# Designing a minibinder for a Methylobacterium DUF6894 protein

The target is a DUF6894 domain-containing protein from Methylobacterium.

Target sequence: MSRYFFDVDDDGVVQDDQGVELINLHLARNYAVRVAQDCASRHLSEGRNRSVAVSVRDPAGRRILKISLTCVIEDGASAHPLPR

Starting binder: MKLLKFFEPTEEIEEIAKKLAKAKKDGASEEEYNKLLRELRDLLKKEYGDEDEVNAGMLHLMTEFAAEDGEILAFFDEKTGYAVYITLTIEEN

The two are predicted to dock like this:
Amino acid sequence: MSRYFFDVDDDGVVQDDQGVELINLHLARNYAVRVAQDCASRHLSEGRNRSVAVSVRDPAGRRILKISLTCVIEDGASAHPLPR
Amino acid sequence: MKLLKFFEPTEEIEEIAKKLAKAKKDGASEEEYNKLLRELRDLLKKEYGDEDEVNAGMLHLMTEFAAEDGEILAFFDEKTGYAVYITLTIEEN
Repeated sequence: MSRYFFDVDDDGVVQDDQGVELINLHLARNYAVRVAQDCASRHLSEGRNRSVAVSVRDPAGRRILKISLTCVIEDGASAHPLPR
Repeated sequence: MKLLKFFEPTEEIEEIAKKLAKAKKDGASEEEYNKLLRELRDLLKKEYGDEDEVNAGMLHLMTEFAAEDGEILAFFDEKTGYAVYITLTIEEN
């Protein structure tokens, strides 16, 4: 069990002063991904290109993980076949 | 609009999302991959009924089940004509 802190950069940085008690870094990573997903989905409905970053800090204040999620929206006149 | 911070898909939705991830990993044709994307989208429409929530669900499920670090994922919203391109990057120290 460790306390992890999740700083969100989504059109401005919001530092996490409370943190979340999680069993390990794997769960902290999953939590950070979920936070990034929630932030990005809000902007997706507005039709705007957006980047969201979530930084995970340990109790010592060190940034140990950074999740970046970028959405690019292109109208159908310019649409390309789905990559991959 | 509903935020899906702790999204829990139904078993049916999760099954299709896992098929999508497997198809991507196995190098399935673009046609087969897009068929699975449409199936996933149709199931989300039944669950949420709102296009914005459906798109949020697509983003969540694709990044949870199909995303590989730094790769571009995409889905096409056939009703709006928008293509959405998603990149998820994870940096560890």

All structures and binding effects described here are computed predictions, and none has been measured.

## Along the binder's second strand

What does H60A/E71A/A83I/Y85R do to the starting design? Binder H60 hydrogen-bonds to target Q37, while loop residue E71 has no steady partner. On the binder's second strand, A83 and Y85 pair backbones with target E74 and V72, and Y85 also contacts target E74 and H80.

The variant is far inferior by the score. It yields no reliable pose, so the cause cannot be traced to one mutation.

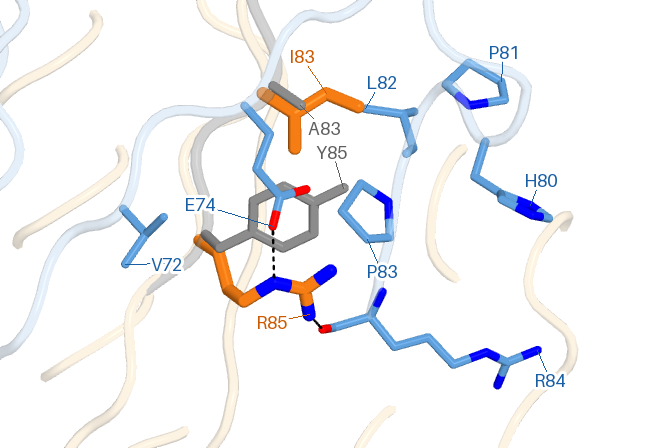
Y85R and A83I near target V72, E74 and H80, with old side chains gray, new ones orange and target residues blue. Only one of the repeated predictions is pictured each time, with dashes for its possible hydrogen bonds; only those that persist from model to model count as bonds in the text.

How does L4K/E30P/E71F/L88I fare? Binder L88 rests on target L69, L4 grazes target D38, and E30 and E71 make no lasting contact.

This set is also far inferior, with no trustworthy complex to inspect. Proline lacks the backbone NH that a helix uses, so E30P may disturb the binder's second helix, though it is only one suspect.

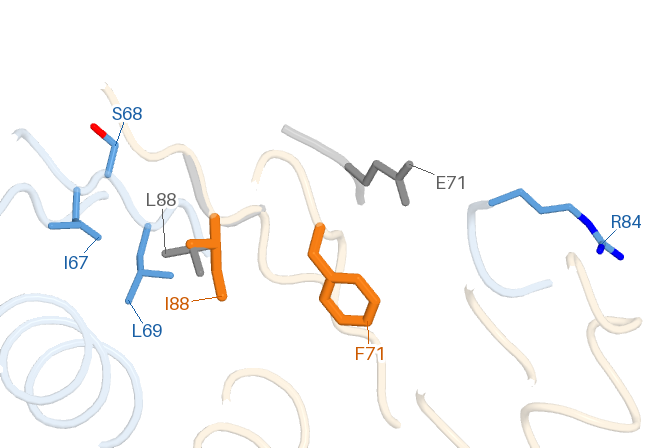
L88I and E71F with target I67, L69 and R84.

What about N55H/E92Y? N55, in the binder's third helix, leans on target L44, and E92, at the strand's end, on target L65.

The score rates the pair inferior. Y92 keeps that contact and hydrogen-bonds to target R29, but H55 leaves L44 and binder E91 stops packing on target K66. The losses may outweigh the new bond.

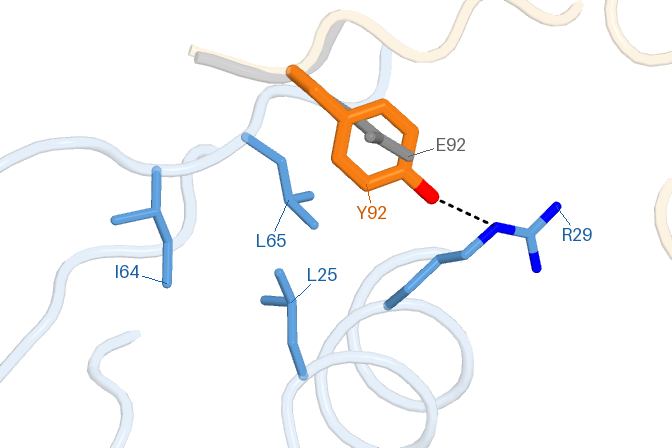
E92Y beside target R29 and L65.

## The target's helix and tail

Does K5M/L37I change the picture? Binder K5 only brushes target D38, while L37, in the second helix, sits against L82 in the target's tail.

The result is inferior by the score. M5 settles on D38, but I37 loses L82, and the salt bridge from binder E64 to target R34 disappears. Isoleucine branches nearer the backbone than leucine and may not reach the tail as well.

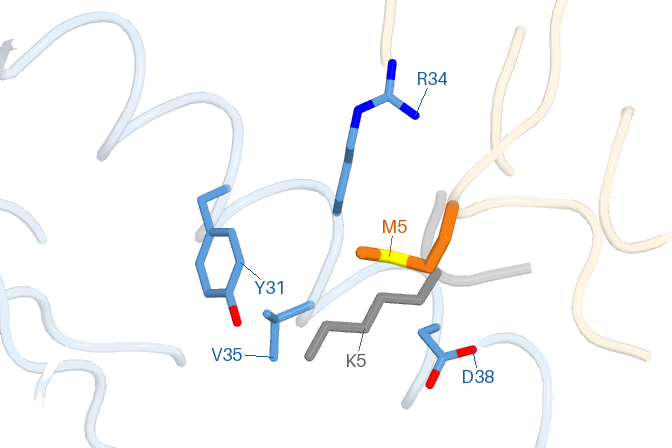
K5M near target R34, V35 and D38.

What happens with L37T/I86G? Binder L37 again starts against target L82, and strand residue I86 against target L69.

This pair scores as far inferior, and its placement on the target is uncertain. Both mutations remove hydrophobic surface, and glycine tends to loosen a strand, so either could be responsible.

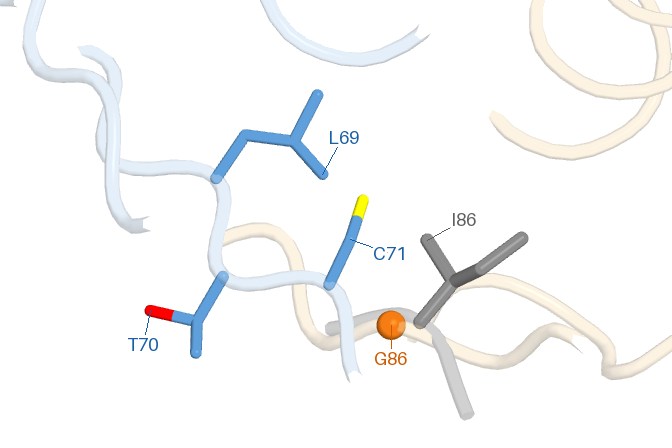
I86G opposite target L69, T70 and C71.

Where does K24L/L59F/H60Y/E71I lead? In the binder's third helix, L59 touches target Q37, A40 and L44, next to H60 and its bonds to Q37. Binder K24 and E71 have no steady partners.

It proves inferior by the score. F59 reaches further, to target S41, L69 and C71, but Y60 lies against Q37 without hydrogen-bonding, and binder D52 leaves target S45. The larger rings may fit this helix less well despite touching more of the target.

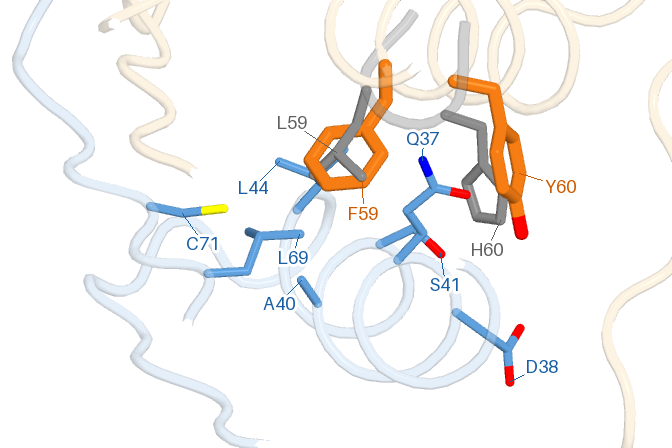
L59F and H60Y among target Q37, A40, L44, L69 and C71.

## The start of the strand and the binder's N-terminus

What comes of K2A/A83I? Binder K2 makes no stable contact, and A83 meets target E74 through its backbone.

The pair is superior by the score and becomes the working design. I83 preserves the pairing and adds packing on target G76, while A2 stays uninvolved. Isoleucine suits strands and can lie close to a glycine, making it the likelier contributor, although the mutations are not separated.

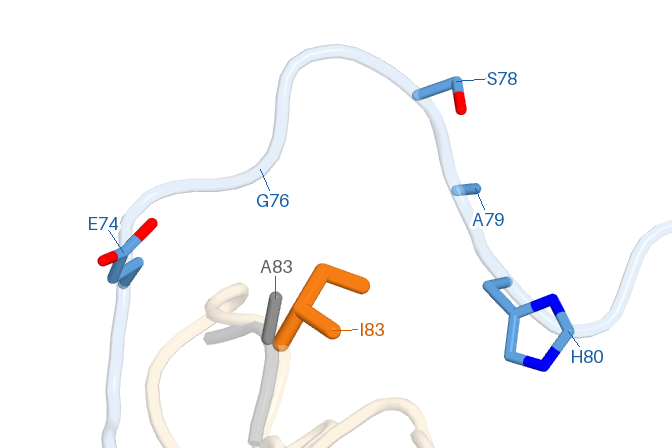
A83I alongside target E74 and G76.

How does M1I/N34F compare? Binder M1 contacts target V35, and N34, in the second helix, skims target L82 and P83.

It is inferior to the working design. F34 packs on L82, but I1 only grazes target V20 and Y31. Binder I83 trades target G76 for A79, and H60 loses a hydrogen bond to target S41, so the added ring may not repay these rearrangements.

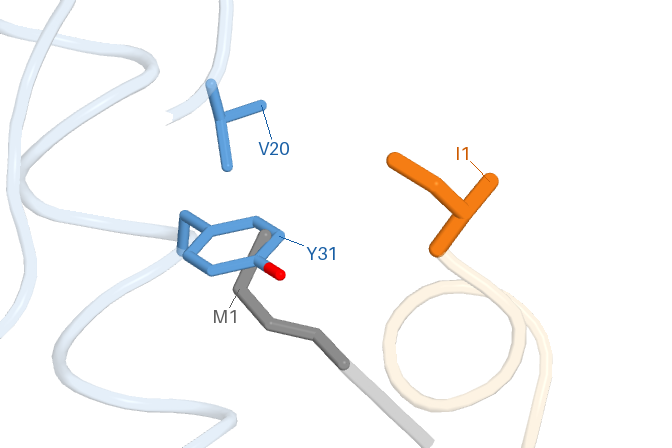
M1I near target V20 and Y31, with the old binder laid onto the new pose.

## Around target Q37 and the strand's middle

What is the effect of H60F/F75K? Binder H60 now hydrogen-bonds to target Q37 and S41, while F75, on the first strand, barely reaches target L44.

By the score, the variant is far inferior, and no dependable pose emerges. Phenylalanine cannot make histidine's side-chain hydrogen bonds, and a charge at binder position 75 might upset the fold.

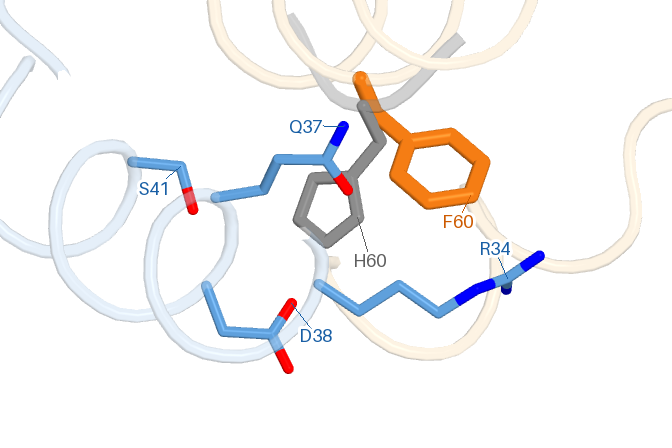
H60F facing target Q37, D38 and S41.

And E64T/T87K? Binder E64 forms the salt bridge with target R34, and T87 pairs backbones with target T70.

This combination is superior and is carried forward. T64 hydrogen-bonds to target Q37, and K87 retains the pairing. Binder L59 shifts from target Q37 toward S41 and L69, while H60 loses its bond to S41. A short polar side chain may suit position 64, and the salt bridge appears dispensable.

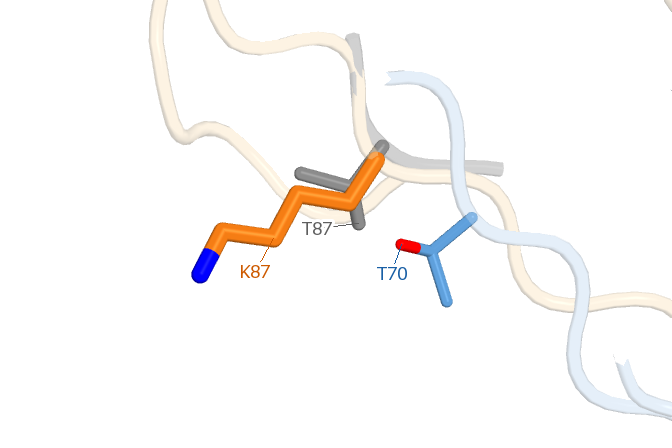
T87K across from target T70.

How does E30W/V84W/L88I/I90E turn out? Binder strand residues V84, L88 and I90 lie on target L44, L69 and I67, respectively, and E30 has no regular partner.

The score places it far below the working design. Yet W84 adds target I73, I88 adds target V33 and I67, and E90 forms a salt bridge with target R29. W30 hardly reaches the tail. Crowding from W84 or the charge of E90 among hydrophobic residues could explain the decline.

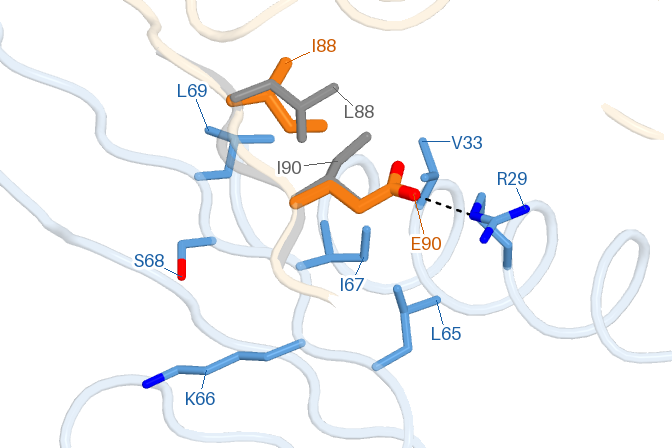
I90E and L88I with target R29, V33, I67 and L69.

What follows from F75I/Y85N/K87E/E91Q? Binder F75 grazes target L44. Y85, K87 and E91 pair with target V72, T70 and K66, with Y85 also packing on target E74 and E91 on K66.

The variant comes out far inferior. The backbone pairing survives, but N85 replaces packing with a hydrogen bond to E74, Q91 stops packing on K66, and I75 loses touch. Pairing alone seems insufficient without suitable side chains.

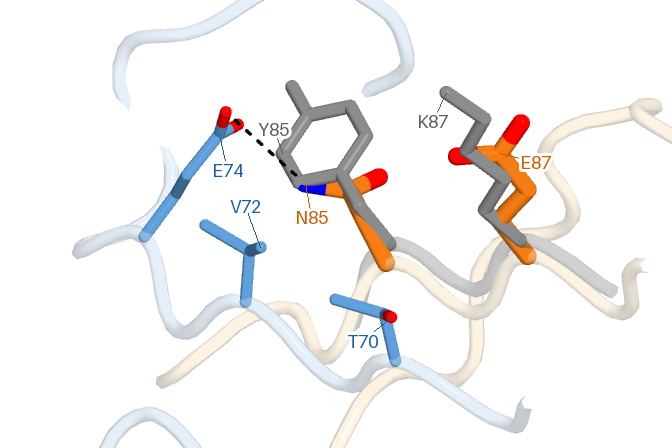
Y85N and K87E opposite target T70, V72 and E74.

## The target's tail and the helix beside Q37

What does M1S/I16A/A74P/Y82K bring? Binder M1 now just brushes target V8, I16 and A74 lack steady contacts, and Y82 lies along target I73, E74 and D75.

Superior by the score, it becomes the working design. P74 packs on target L82, and K82 keeps I73 and E74, where its positive charge may suit the acidic surroundings. Binder E30, N34 and K79 gain contacts with target H80, P83 and S45, although N55 leaves target L44. A better-seated tail may help, but no mutation can be credited alone.

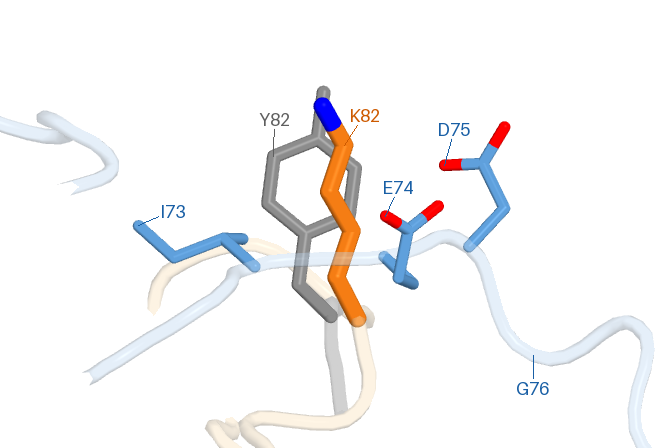
Y82K beside target I73, E74 and D75.

Does K5L/H60A matter? Binder K5 skims target R34 and D38, while H60 hydrogen-bonds to target Q37 and D38.

The score is essentially unchanged, and the working design stays. L5 has no steady contact, and A60 keeps only the backbone hydrogen bond to Q37. The histidine side chain thus seems less important than its contacts suggest.

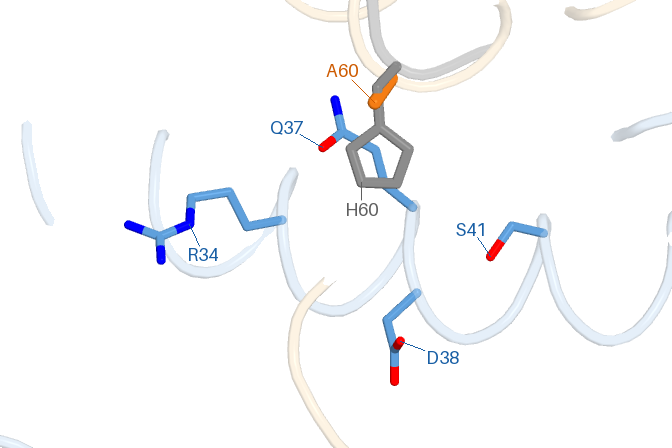
H60A near target Q37, D38 and S41.

What about N34I/H60K/P74V/F75M? Binder N34 and P74 touch target P83 and L82, F75 grazes target L44 and L82, and H60 bonds to target Q37 and D38.

This set is inferior by the score. The pose shifts, and K60 forms a salt bridge with D38 but leaves Q37. I34 barely meets the tail, and V74 and M75 lose contact, which may cost more than the bridge returns.

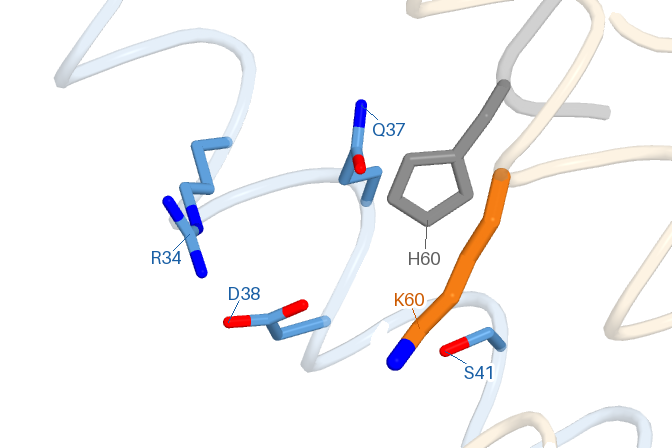
H60K with target Q37, D38 and S41.

How does L3F/I86V do? Binder L3 has no lasting partner, and I86 now lightly touches target T70 and C71.

The score finds it inferior. F3 packs on target V35 and V86 changes little, but binder E30, L59 and K79 lose target H80, C71 and S45. The new ring may nudge the binder away from those contacts.

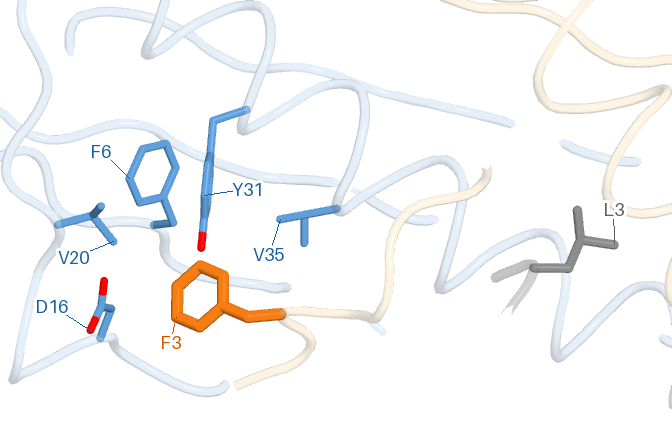
L3F near target Y31 and V35, with the old binder laid onto the new pose.

What happens with H60A/I86V? Binder H60 starts bonded to target Q37 and D38, and I86 in light contact with target T70 and C71.

The pair is about level with the working design and is not adopted. A60 retains the backbone bond, and V86 grazes target L69, T70 and C71. Both seem tolerated, which points toward L3F as the problem in the previous trial.

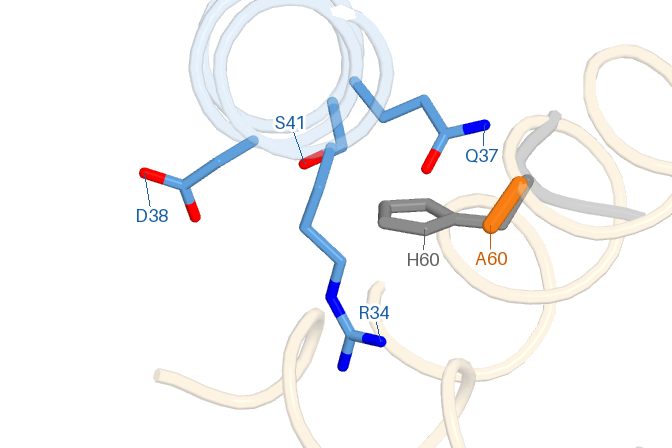
H60A facing target R34, Q37 and D38.

## What the target wants

The best design carries M1S/K2A/I16A/E64T/A74P/Y82K/A83I/T87K. It is far superior to the start by the score, and its interface is predicted with confidence.

Final binder: SALLKFFEPTEEIEEAAKKLAKAKKDGASEEEYNKLLRELRDLLKKEYGDEDEVNAGMLHLMTTFAAEDGEILPFFDEKTGKIVYIKLTIEEN

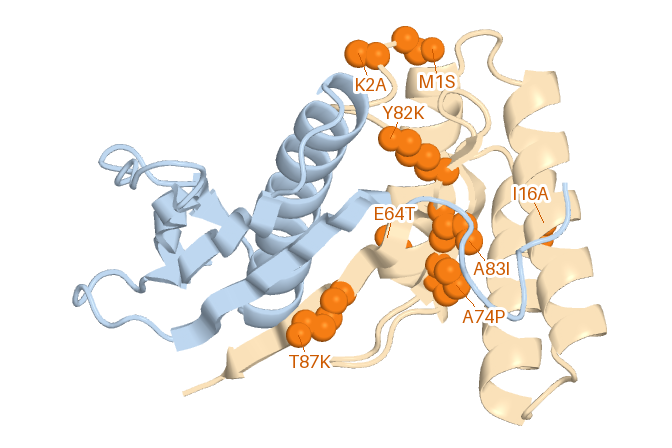
The final complex, with the target pale blue, the binder pale orange and side chains changed from the start as orange spheres.

The predictions favor a binder strand, residues 83 to 93, paired with the target from E74 back to I64. Hydrophobic V84, L88 and I90 cover target L44, L69 and I67, isoleucine suits position 83, and aromatic Y85 lies on target E74.

On the target's helix, they favor leucine at binder position 59 and short polar T63 and T64 bonded to target Q37. Binder position 60 accepts histidine or alanine. The target's tail is held by binder L37, P74 and F76 around L82, with polar E30, N34, R38 and R41 alongside.

Changes to avoid include bulk at binder positions 3, 59, 60 and 84, glycine at 86, charge at 90, and replacing L37, F75 or Y85. These cautions are tentative, since every trial combines mutations, but added contacts alone repeatedly fail to improve predicted binding.